Designing a minibinder against an Anaerococcus DUF1871 family protein

This site on the DUF1871 family protein from Anaerococcus poses a mixed chemical problem. Aromatic and other oily side chains, many of them on loops, lie close to acidic ones. A binder has to cover the oily surface while leaving the charges with either water or a suitable partner.

The target sequence is: MKIDNIIKEWDPYSLFPFAPKDEYNAEINQIKSFIKKEKDIDNLAKYLESIFDVDFIYDENKKNFLEIAKELV

The starting design, an 80-residue minibinder that meets it with two helices, is: SEEELRARIAELEAKIARAEQIIYHLNEALEETKAALAAGEGDEEDLRAMIARIEAIIAHQEGVLRKLEEELEEAEKELQ

Co-folded model of the target and the binder:
């Protein structure tokens, strides 16, 4: 699925290649469920901010939730 | 309300568990990378760069974990 690849390539917590490949599966499943009900890019970006803790993001360049939301829809 | 406070505590506990999981995986990778460096396996410059990167990310996550633990302690005190 395109969603899986986008999130794993984004890697917001900077965990790859160190963590298991399924590290983001819980978040990916949440995103898949949300997108079934909601297609608005701004709402999706806010949803991403709610499920990914911005404080966990080490790399400031990866705090790009709106850009990721645009890729996901 | 007490219900809202208990929901906040549960949220903090889940975030703490997530941070601990991240730190656990990073520490495993760190130990493997240090062992490879000590054994002379692979490119020394690449291994040292990997160690430095892993250590920086661990330090970041430990800072977040400490903040979450403080917030949890405050929330638990308020519940009492």
């Amino acid at each position: 699925m395109k969603i899986d690849n986008i999130i794993k390539e984004w890697d917001p917590y900077s965990l790859f290649p160190f963590a298991p490949k399924d590290e983001y599966n819980a978040e990916i499943n949440q995103i898949k469920s949300f997108i079934k009900k909601e297609k608005d890019i701004d709402n999706l970006a806010k949803y991403l901010e709610s499920i990914f803790d911005v404080d966990f993001i080490y790399d400031e360049n990866k705090k790009n939730f709106l850009e990721i939301a645009k890729e996901l829809v | 309300s007490e219900e809202e406070l208990r929901a906040r505590i549960a949220e903090l506990e889940a975030k703490i568990a997530r941070a601990e999981q991240i730190i656990y995986h990073l520490n495993e990778a760190l130990e493997e990378t240090k062992a490879a460096l000590a054994a002379g396996e692979g490119d020394e410059e690449d291994l040292r760069a990997m160690i430095a990167r892993i250590e920086a990310i661990i330090a970041h996550q430990e800072g977040v974990l400490r903040k979450l633990e403080e917030e949890l302690e405050e929330a638990e005190k308020e519940l009492q």

Every structure and outcome here is computed, and none has been tested in the laboratory. Each mutant is built on the running best and compared with it, and a substitution is kept only if it improves the prediction.

Q: What does L26→Y do in the binder's first helix?

A: Predicted affinity falls. Leucine rests against target F18, whereas tyrosine touches target S14 and hydrogen bonds to the backbone of Y13. Binder R53 gains a salt bridge to target D59, but binder H25 and A56 lose touch with target P20 and Y58, respectively. The new polar contacts apparently do not repay the lost packing.

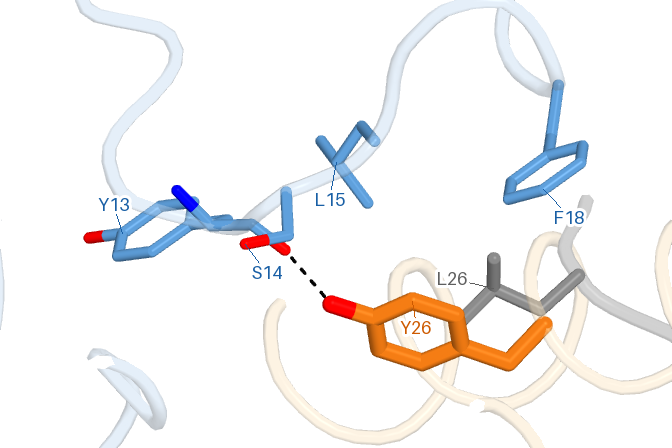
L26→Y is shown near target Y13, S14, L15 and F18, with the old side chain gray, the new one orange and target residues blue. These views use one predicted model apiece and draw its polar contacts as dashes; the description keeps to bonds found in a majority of the models.

Q: How does R53→K, in the second helix, fare?

A: Predicted binding is essentially unchanged. Both side chains are long and positive, and both lie against target F18, so they seem interchangeable here.

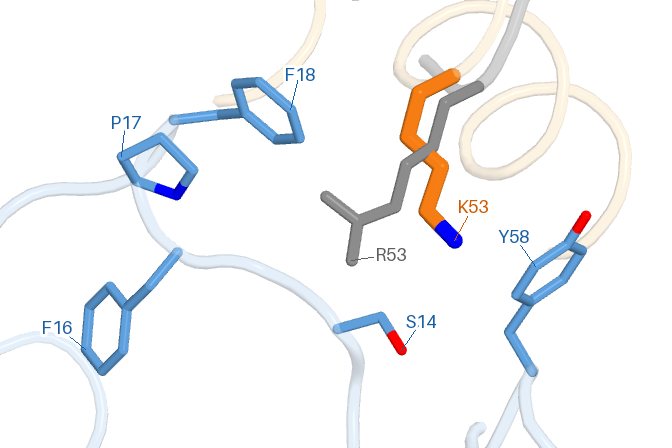
R53→K is shown with target S14, F16, P17, F18 and Y58.

Q: What happens with Q61→F in the second helix?

A: It is predicted to boost binding, and this mutant becomes the running best. Glutamine hydrogen bonds to the backbone of target F56. Phenylalanine gives up that bond and nestles among target Y13, L15 and F56, a hydrophobic cluster that probably suits a ring better than an amide.

Nearby, binder I57 reaches target F18, and binder H60 picks up a hydrogen bond to the target F56 backbone. Binder L26, A56 and V64 lose their respective contacts with target F18, Y58 and D55.

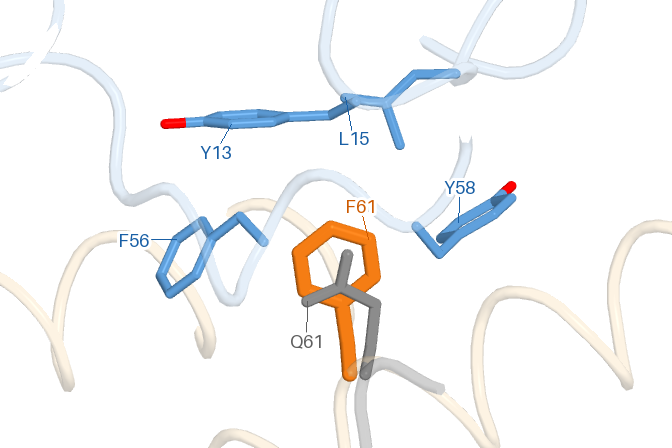
Q61→F is shown with target Y13, L15, F56 and Y58.

Q: And V64→I, one turn farther along?

A: Predicted affinity holds about steady. Either residue touches target F56, and the extra carbon finds no new partner.

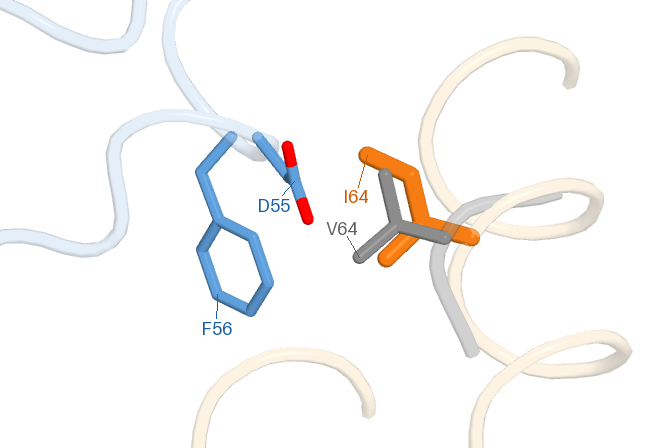
V64→I appears beside target D55 and F56.

Q: What is the effect of I22→R in the first helix?

A: The mutant underperforms in silico. Isoleucine contacts target Y13, L15 and F56. Arginine keeps Y13 and L15 and forms salt bridges with target E23 and E27, but lets go of F56. Among other shifts, binder R18 also loses target F56, and binder H25 loses its hydrogen bond to target E23. Binder R18 already pairs with those acids, so another positive charge may add too little to offset the disturbance.

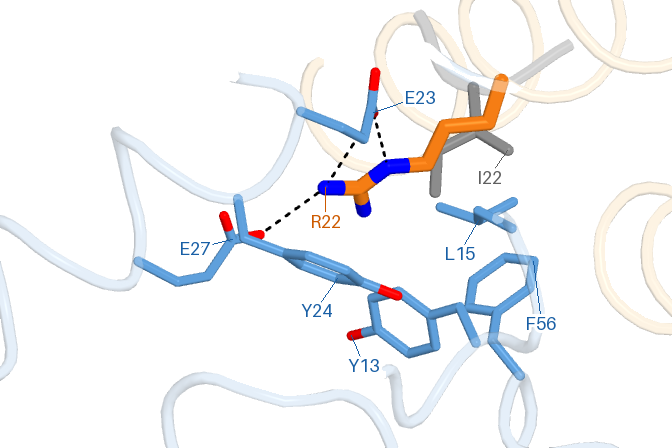
I22→R is shown among target Y13, L15, E23, Y24, E27 and F56.

Q: How about A56→S in the second helix?

A: Predicted binding stays about the same. Neither the alanine of the running best nor the serine makes lasting contact with the target.

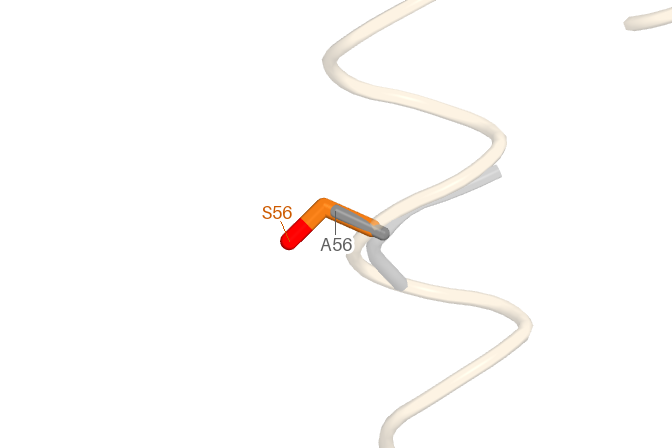
A56→S is shown with no target residue close enough to draw.

Q: What does D43→S do in the binder's loop?

A: Predicted affinity hardly moves. The position has no steady contact with the target, with or without its negative charge.

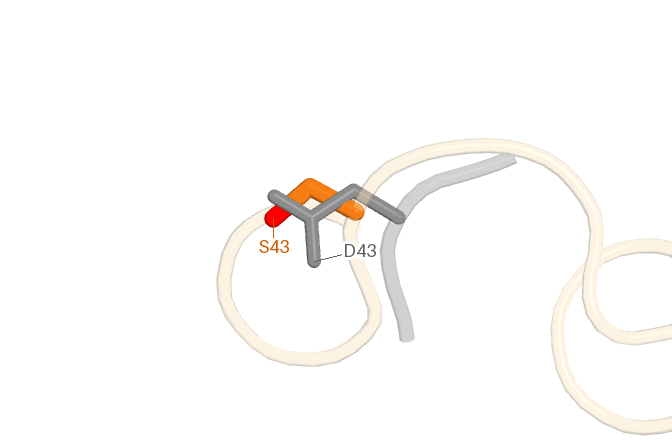
D43→S appears without target residues, as none is near enough.

Q: What comes of I54→Y in the second helix?

A: Predicted affinity falls sharply. Tyrosine retains isoleucine's contact with target F18 and adds a hydrogen bond to the target F16 backbone. However, binder R53 and I57 both come away from F18, and binder F61 loses target L15. The larger, more polar side chain seems to spoil the fit of its neighbors.

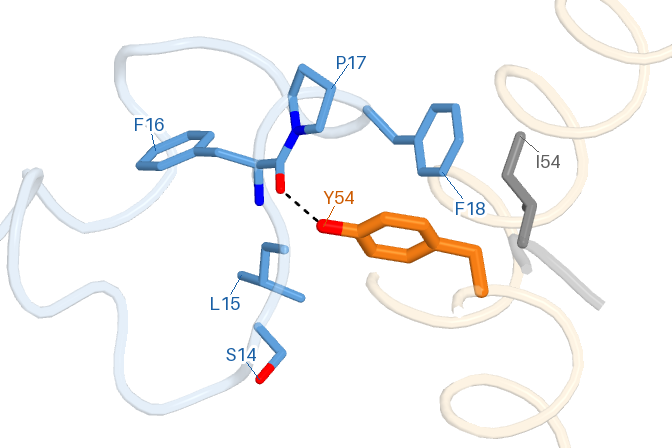
I54→Y is shown with target S14, L15, F16, P17 and F18.

Q: How does F61→W compare with the running best?

A: Predicted binding is greatly reduced. Tryptophan touches target Y13, L15 and F56 just as phenylalanine does, yet binder R18, A19 and I22 all lose contact with F56. A likely reading is that the bigger ring crowds the cluster and separates F56 from the first helix.

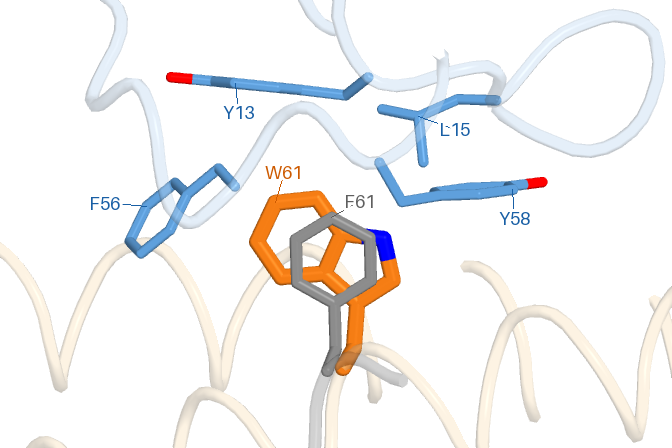
F61→W is shown with target Y13, L15, F56 and Y58.

Q: What about K67→L, later in the second helix?

A: There is no appreciable change in predicted affinity. Lysine forms a salt bridge with target D55, while leucine has no stable partner. That bridge appears dispensable, as ion pairs in competition with water often are.

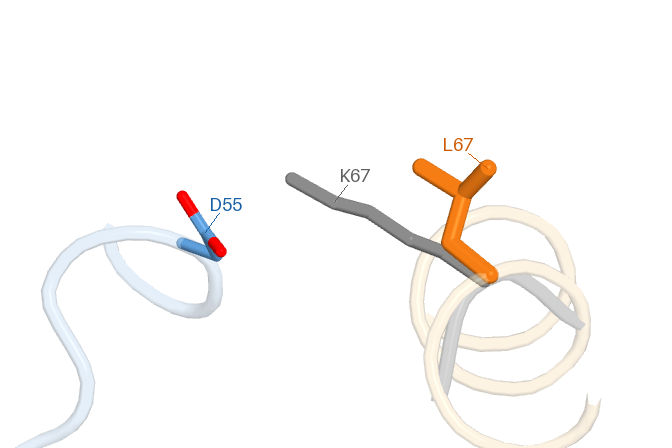
K67→L appears with target D55.

Q: What does R18→P do in the first helix?

A: It is predicted to diminish binding. Arginine forms salt bridges with target E23 and E27, hydrogen bonds to the E23 backbone and leans on F56. Proline only grazes F56. Some packing is gained elsewhere, but the losses include binder I22's contact with target Y13 and binder H25's hydrogen bond to target E23. Proline also tends to distort helices, and this mutant cannot separate that cost from the loss of arginine.

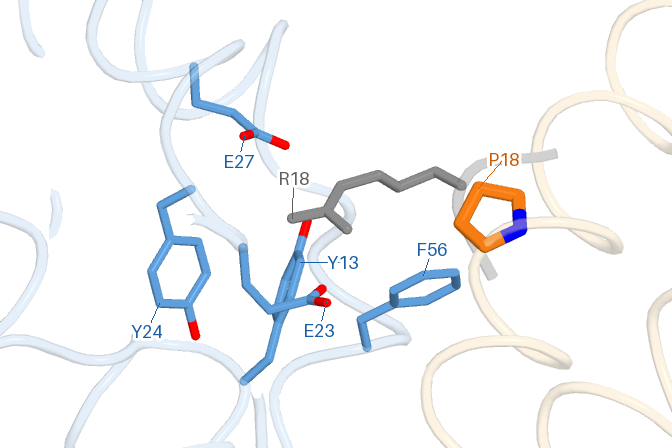
R18→P is shown with target Y13, E23, Y24, E27 and F56.

Q: Back in the second helix, how does I54→R fare?

A: Predicted affinity decreases steeply. Arginine still touches target F18, but binder I22 loses target Y13, binder L26 loses target L15, and binder H25 no longer hydrogen bonds to target E23. Together with the tyrosine result, this suggests that the position needs a compact, nonpolar side chain for the surrounding interface to settle.

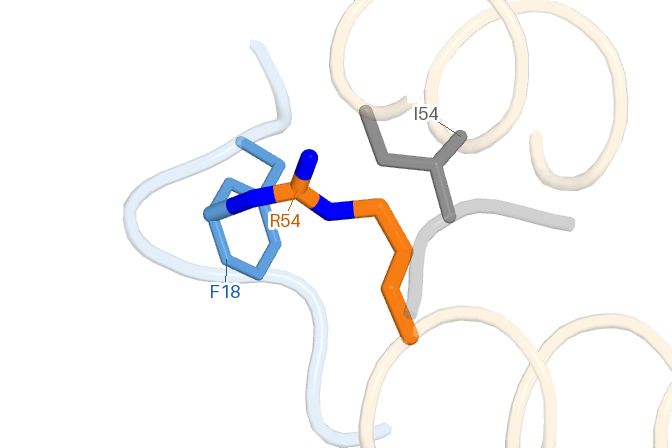
I54→R appears beside target F18.

Q: What happens with M50→R, a turn earlier?

A: Predicted binding is effectively unchanged. Arginine lies against target F18 as methionine does, perhaps using the hydrocarbon part of its side chain.

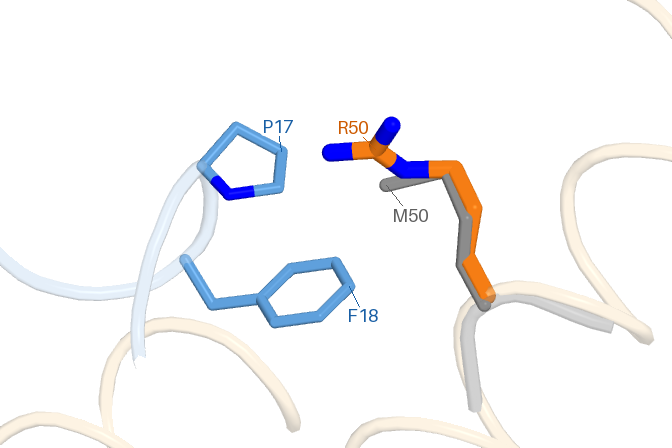
M50→R is shown with target P17 and F18.

Q: What is the effect of K77→E, near the binder's C terminus?

A: The mutant performs about as well in silico as the running best. Neither residue holds a contact with the target, which probably explains why reversing the charge matters so little.

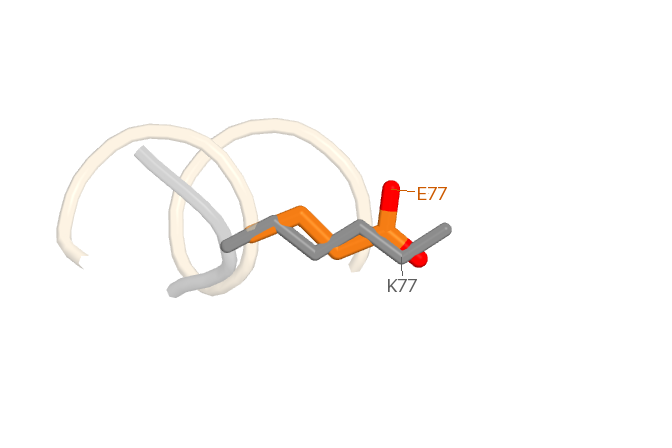
K77→E is shown with no target residue within drawing range.

Q: How does A29→L in the first helix turn out?

A: Predicted binding is reduced. Both residues touch target F18, while binder L26 shifts from target L15 to F18. Extra bulk may be responsible, but the contacts do not clearly explain the drop.

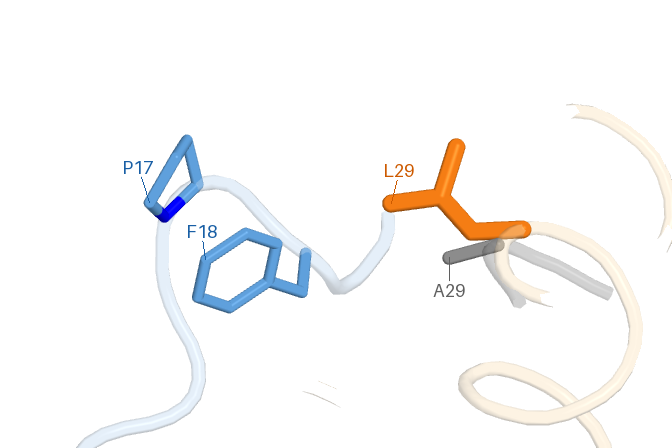
A29→L appears with target P17 and F18.

Q: What does H60→R do in the second helix?

A: Predicted affinity rises, making this mutant the running best. Histidine hydrogen bonds to the backbones of target D55 and F56 and rests against Y58. Arginine keeps the F56 and Y58 contacts and exchanges the D55 bond for one to the backbone of target Y13, while binder L26 loses target L15. Arginine's length and multiple hydrogen bond donors may let it span these separate stretches of backbone more favorably.

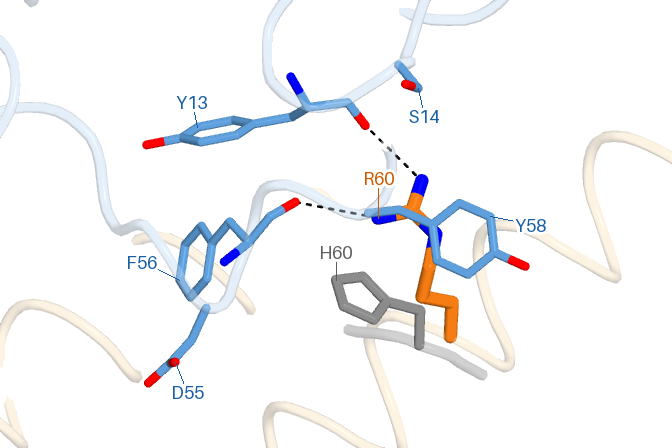
H60→R is shown with target Y13, S14, D55, F56 and Y58.

The best design overall carries Q61→F + H60→R. It far outperforms the starting design in silico, and its interface is predicted with confidence.

Its sequence is: SEEELRARIAELEAKIARAEQIIYHLNEALEETKAALAAGEGDEEDLRAMIARIEAIIARFEGVLRKLEEELEEAEKELQ

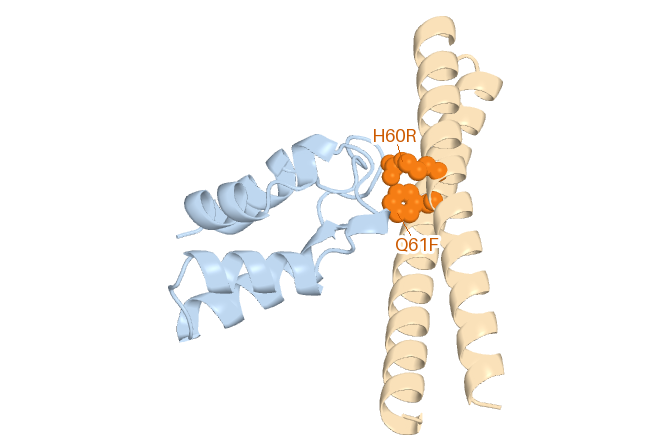
The final complex has the target in pale blue and the binder in pale orange, with the Q61→F and H60→R side chains as orange spheres.

The predictions favor a binder that covers target Y13, L15 and F56 with well-fitted hydrophobic side chains: phenylalanine at binder position 61 and isoleucine at 22, with binder A19, V64 and L68 also meeting F56. Around target F18, they favor isoleucine at binder position 54 and a small alanine at 29, while 50 and 53 tolerate the long, positive alternatives tried.

For polar contacts, they favor arginine at binder position 60, reaching the target backbone, and retaining binder R18 opposite target E23 and E27. The things to avoid are extra bulk at binder positions 26, 29, 54 and 61, arginine at 22 or 54, and proline at 18. In these models, an added hydrogen bond or salt bridge is a poor trade when it unsettles the packing around the target's aromatic residues.